Fitting a minibinder to a Fusarium LAGLIDADG endonuclease

This site on a Fusarium LAGLIDADG endonuclease poses a mixed chemical problem. Its strands display aromatic and aliphatic side chains among lysines, an arginine and asparagines, so a binder must cover a greasy surface while accommodating polar groups that would otherwise face water.

The target sequence, possibly one domain of the protein, is: MTDFWQARVYDQRNLKGSHEDVHGYKCGNVGSSKFKVNSIHLRSKTFCYLYQKKDCKGSRIYVSRDVNDLHLDTVNSVLCVNNPN

The starting minibinder, 94 residues long, is: SSTHFAIAGKNLYVIFLDQDEKDPNIWTVDIDIYVVESDISNPRKLRKGPFKSRKKAAKAIKKFLKSLLKAAPTQFLDEFGRVISEDEQLKLVN

Predicted starting complex, target first:
Amino acid sequence: MTDFWQARVYDQRNLKGSHEDVHGYKCGNVGSSKFKVNSIHLRSKTFCYLYQKKDCKGSRIYVSRDVNDLHLDTVNSVLCVNNPN
Amino acid sequence: SSTHFAIAGKNLYVIFLDQDEKDPNIWTVDIDIYVVESDISNPRKLRKGPFKSRKKAAKAIKKFLKSLLKAAPTQFLDEFGRVISEDEQLKLVN
């Protein structure tokens, strides 16, 4: 298994506070009662889909660059993909 | 719900197979299309369905993937971004 992350979600705005790593091409559950996702950092050539529900179910919001303030009620799962080559 | 990936020609395809949250008999296929060497901020979007079963939605995905093979050199990718065979991709869609 690789430790290669594609994005990091943060519990504070502006990429601050605690973070959770999201690995590419695989749905990652994020957040908890003690960790509300408020910002996200993407590696170069990475894009992500943010879901309110776990397991990448339901509606999603597309992001293709860092977002310092997501303005979302909840983010419970993330799917990230890198642009190959 | 599942997600599938292909590269065909200059495009990356992200294919979503989703079950409707309110009616478990309803399935949709959404396809986001990115130009590999271009700005990824605004993908082109296609939607297929709604379908009345997962099997019909999966069949639509398989038909779409086969159309890519006919139109351009095509690579299929697994959940780690590794190139997989057509047979492996069709199995994942099932």
């Amino acid at each position: 298994m690789t430790d290669f992350w594609q994005a990091r979600v943060y519990d504070q705005r502006n990429l601050k506070g605690s973070h959770e790593d999201v690995h590419g091409y695989k749905c990652g559950n994020v957040g908890s009662s003690k960790f509300k996702v408020n910002s996200i950092h993407l590696r170069s050539k990475t894009f992500c889909y943010l879901y309110q529900k776990k397991d990448c179910k339901g509606s999603r919001i597309y992001v293709s660059r860092d977002v310092n303030d997501l303005h979302l009620d909840t983010v419970n799962s993330v799917l990230c993909v890198n642009n190959p080559n | 719900s599942s997600t599938h990936f292909a590269i065909a020609g200059k495009n990356l395809y992200v294919i979503f197979l989703d079950q409707d949250e309110k009616d478990p008999n309803i399935w949709t296929v959404d396809i986001d299309i990115y130009v590999v060497e271009s700005d990824i901020s605004n993908p082109r979007k296609l939607r297929k369905g709604p379908f009345k079963s997962r099997k019909k939605a999966a069949k639509a995905i398989k038909k779409f993937l086969k159309s890519l093979l006919k139109a351009a050199p095509t690579q299929f990718l697994d959940e780690f971004g590794r190139v997989i065979s057509e047979d492996e991709q069709l199995k994942l869609v099932n």

All structures and changes in binding described here are computed by a model that assesses predicted interfaces, and none is measured.

What happens with F5→N, in the binder's first strand? Predicted affinity decreases. The phenylalanine rests against target Y25 and V81, and with asparagine the model finds no reliable binding arrangement. A small polar amide is probably poor cover for that hydrophobic patch.

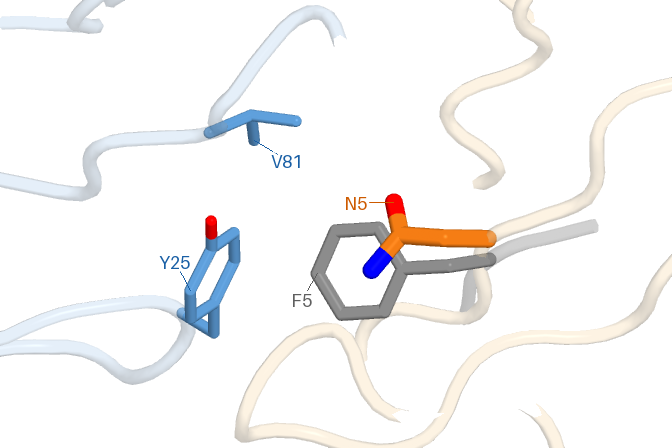
F5→N beside target Y25 and V81, with the old side chain gray, the new one orange and target residues blue. The close-ups each come from a single predicted structure, whose polar contacts are dashed; a bond that most other predictions lack is treated as absent in the text.

How does F16→L fare in the second strand? This design is expected to be a weaker binder than the start. The original ring lies against target Y49 and R60, while the leucine variant cannot be placed with confidence. Leucine is also hydrophobic, so the ring's size or flat face likely matters.

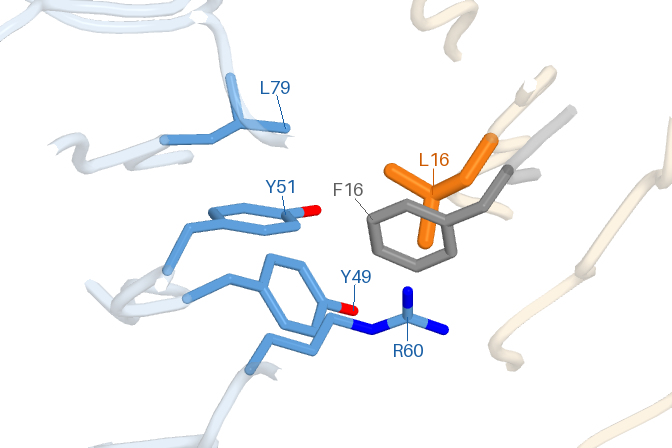
F16→L with target Y49, Y51, R60 and L79.

What about the opposite exchange on the same strand, L12→F? Predicted affinity is essentially unchanged. Phenylalanine keeps leucine's contacts with target F47 and V81 and also reaches P84, but the added contact brings no evident benefit.

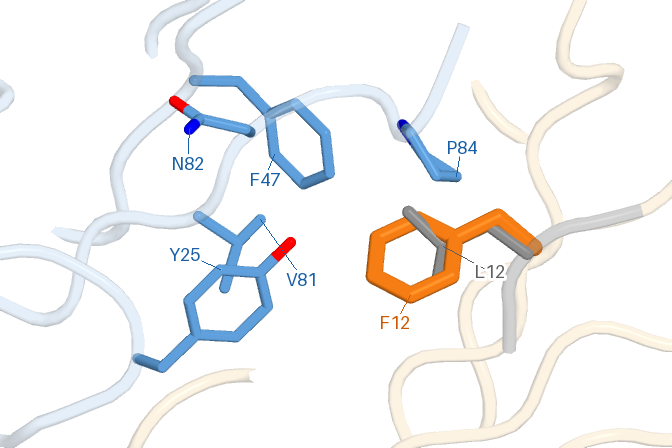
L12→F near target F47, V81 and P84.

Does neighboring V14→M make a difference? Binding is expected to stay about the same. Valine only grazes target F47 and Y49, whereas the longer methionine settles against both, along with L79 and V81. The contacts do not explain why this fuller packing earns nothing.

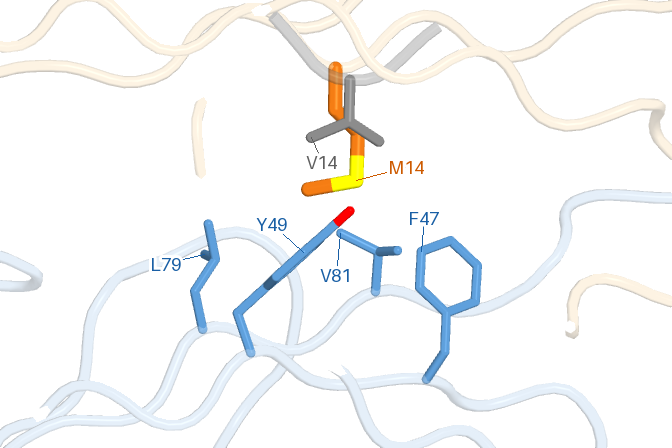
V14→M among target F47, Y49, L79 and V81.

What follows from L12→D + I40→L? Predicted affinity decreases sharply. Both original residues touch target F47, and the backbone of binder loop residue I40 hydrogen-bonds to target Y62. The variant has no dependable pose. Placing a charge against a greasy surface is a plausible cause, though the two mutations are not separated.

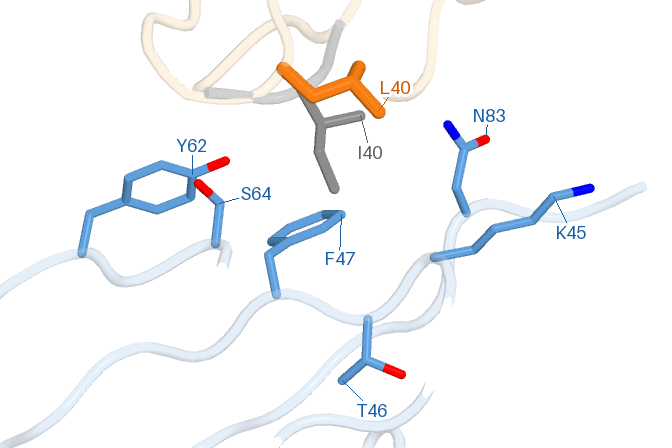
I40→L near target K45, F47 and Y62, with the variant laid onto the earlier design's pose.

How does the third strand respond to Y34→Q? The design is expected to be a much stronger binder, and it replaces the start as the best design so far. Tyrosine sits against target F47 and Y62 and hydrogen-bonds to Y49. Glutamine keeps the F47 contact but hydrogen-bonds to Y62, suggesting that a slim, flexible amide fits well among these rings.

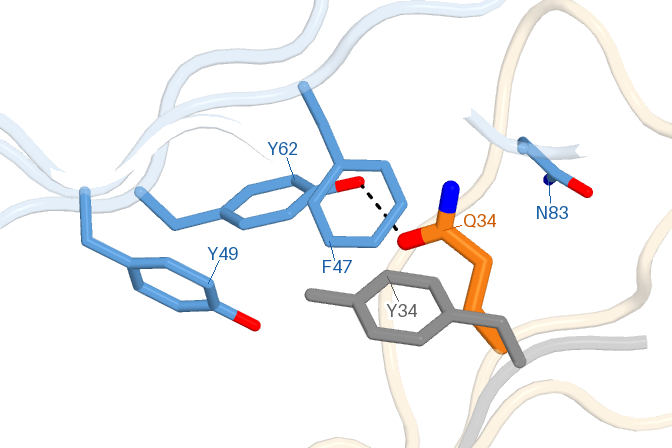
Y34→Q with target F47, Y49, Y62 and N83.

With binder Q34 carried forward, what does L12→T + F80→Y do? Predicted affinity holds steady, and neither mutation is kept. Threonine loosens the contact with target F47, while tyrosine, replacing a loop residue that skims target Y25, leans on K26. A loss and a gain may cancel, or both may matter little.

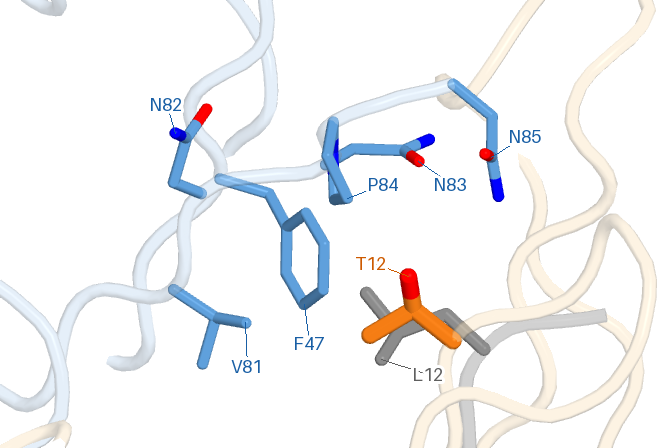
L12→T near target F47, V81, N83 and P84.

What if the same binder loop receives G81→Y? A weaker binder is expected. Glycine hardly meets target Y25, whereas tyrosine presses on Y25 and N82, and binder V14 and I40 gain contacts too. These additions do not explain the decline, although the loop may need glycine's backbone freedom.

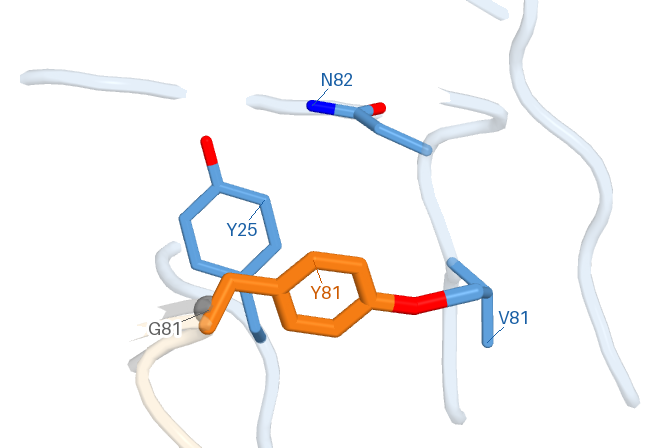
G81→Y beside target Y25, V81 and N82.

How does D78→M play out in the fifth strand? Predicted affinity decreases steeply. The aspartate only brushes target Y25, yet the methionine variant has no trustworthy placement. So faint a contact cannot account for this, and the aspartate may instead support the binder's local shape.

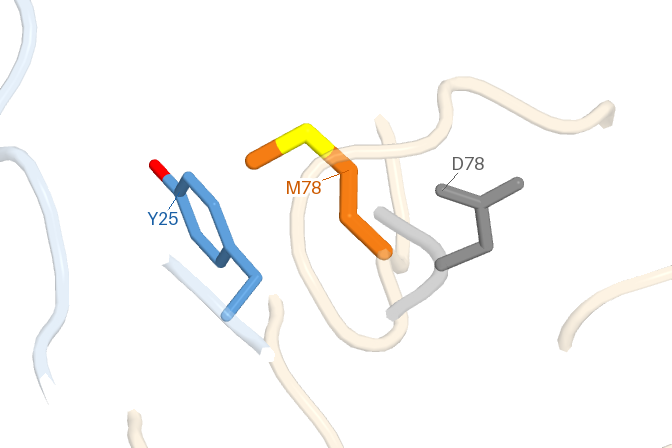
D78→M near target Y25, with the variant superimposed on the earlier design's pose.

And I7→M + E79→L? This design is expected to be a far weaker binder. Binder I7, in the first strand, touches target P84, and loop residue E79 lightly meets target G24, Y25 and K26. With both replaced, the model cannot settle on a complex, and either mutation could be responsible.

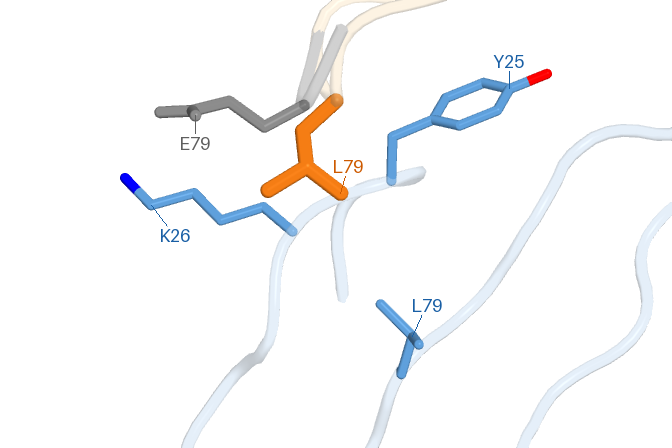
E79→L near target Y25, K26 and L79, with the variant overlaid on the earlier design's pose.

What comes of Q34→F + L65→I? Expected binding is about level, so the best design so far still carries only Y34→Q. Phenylalanine contacts target F47 and Y62 but gives up the hydrogen bond, and binder helix position 65 makes no lasting target contact either way. New packing by binder F5 and I40 may offset the lost bond.

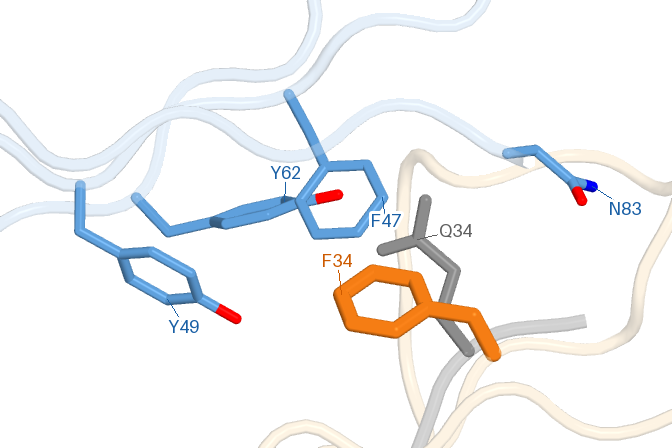
Q34→F with target F47, Y49, Y62 and N83.

Does I7→V shift the balance? Predicted affinity hardly moves, and isoleucine stays. Valine still reaches target P84, so the extra carbon appears dispensable.

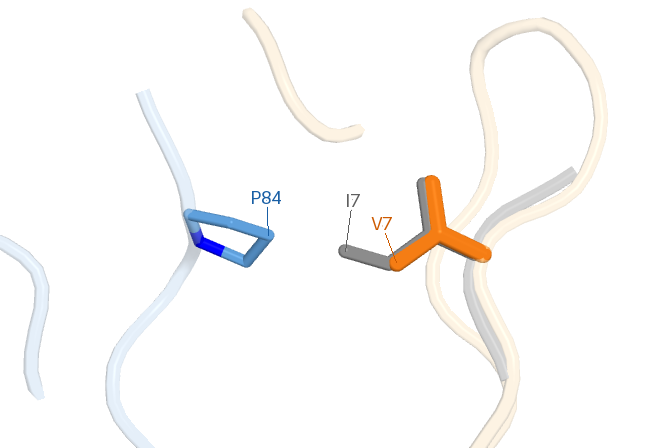
I7→V beside target P84.

What does the loop mutation S41→I bring? No real change in binding is expected, and it is not adopted. Serine sits at the fringe of target Y62 and S64. The isoleucine variant gains a backbone hydrogen bond to Y62, but binder V36 loses contact with target N85, perhaps an even trade.

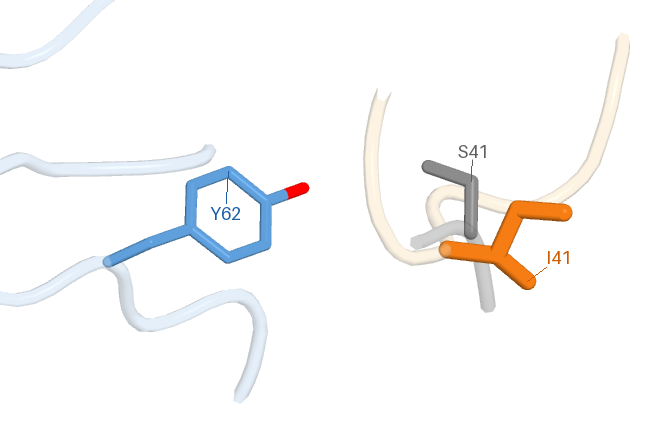
S41→I beside target Y62.

How about S38→G in that loop? Predicted affinity increases greatly, making this the best design so far. Serine just grazes target N83, and glycine has no persistent contact. Elsewhere, binder E21 and I40 gain packing against target K53 and S64 respectively, while binder V36 leaves target N85. The benefit is probably indirect, since glycine allows backbone angles that could seat the loop better.

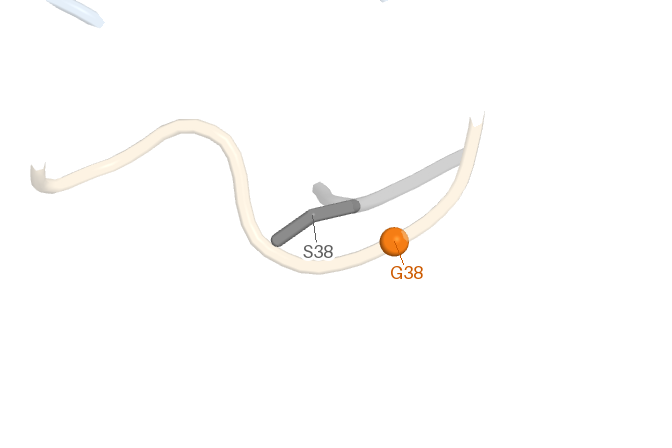
S38→G, with no target residue close enough to be drawn.

With binder Q34 and G38 in place, what is the effect of I40→D + F80→A? The design is expected to be a weaker binder. Aspartate retains the backbone bond to target Y62 but loses isoleucine's packing against K45, F47 and S64. Binder position 80 remains marginal to the interface, so the lost packing is the likelier cause, though it is not isolated.

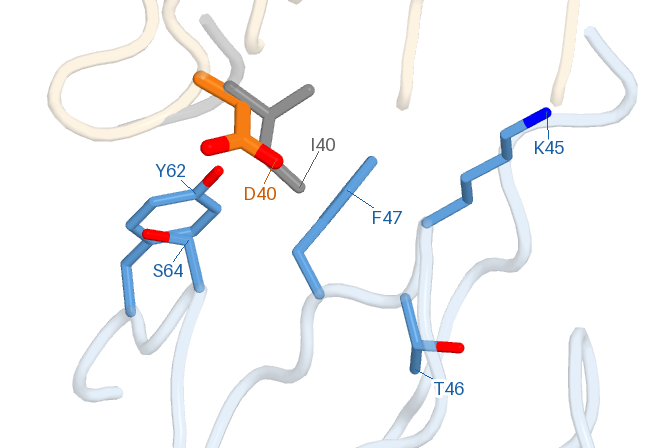
I40→D among target K45, F47, Y62 and S64.

What does Q34→F do alone in this background? Predicted affinity decreases. The ring again trades the hydrogen bond to target Y62 for packing. Binder V36 also loses its backbone bond to target N83, and binder E21 exchanges packing against target K53 for a bond to the S59 backbone. The earlier neutral result may reflect the different loop or the accompanying L65→I.

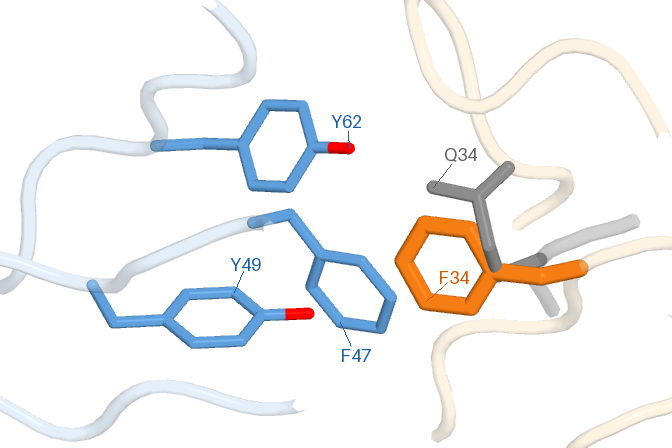
Q34→F beside target F47, Y49 and Y62.

Where does D30→N + E37→G lead? Predicted affinity increases, and both mutations are kept. In the third strand, asparagine gives up a salt bridge to target R60. In the loop, a glutamate that scarcely reaches target K45 becomes a glycine whose backbone hydrogen-bonds to target N83 and the backbone of P84. Binder L12 and Q34 also engage N83, and binder F5 reaches target L79, while binder I7 loses target P84 and binder E21 loses its packing and salt bridge with target K53. A closer loop fit plausibly outweighs the lost charge pairs, but neither mutation can be credited alone.

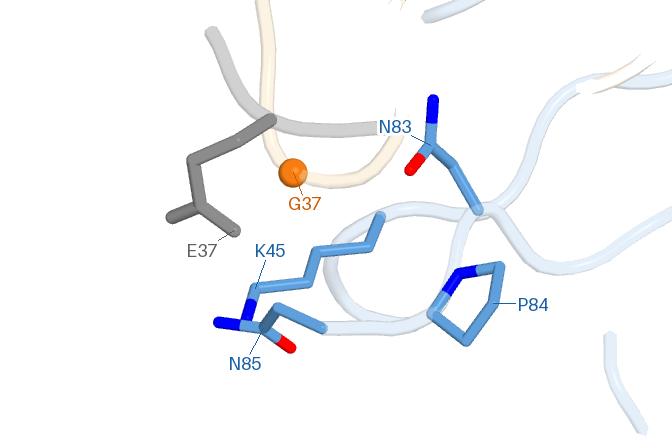
E37→G with target K45, N83, P84 and N85.

The best design overall carries D30→N + Y34→Q + E37→G + S38→G. Its interface is modelled with confidence, and it is expected to be a much stronger binder than the start.

Its sequence is: SSTHFAIAGKNLYVIFLDQDEKDPNIWTVNIDIQVVGGDISNPRKLRKGPFKSRKKAAKAIKKFLKSLLKAAPTQFLDEFGRVISEDEQLKLVN

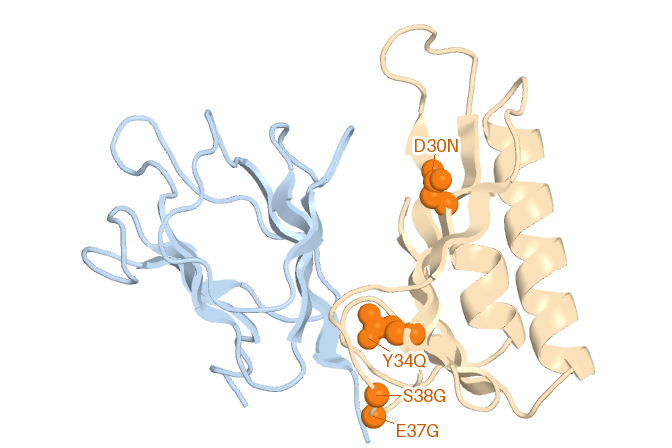
The whole final complex, with the target pale blue, the binder pale orange and side chains that differ from the start as orange spheres.

For this target, the predictions favor aromatic rings at binder positions 5 and 16, the first against target Y25, L79 and V81 and the second against Y49 and R60. Binder L12, V14 and I40 give hydrophobic cover to target F47, with no gain from extra bulk at 12 or 14. Polar contacts complete the fit: binder D18 pairs with target R60, binder D32 bonds to target Y49, and glutamine is favored at binder position 34, where it bonds to target Y62 and N83. The binder loop does best with glycine at 38 and, alongside N30, at 37.

The predictions discourage a small polar residue at binder position 5, leucine at 16, tyrosine at 34 or 81, and methionine at 78. Less certainly, because the evidence comes from paired mutations, they also argue against aspartate at 12 or 40 and against combining methionine at 7 with leucine at 79.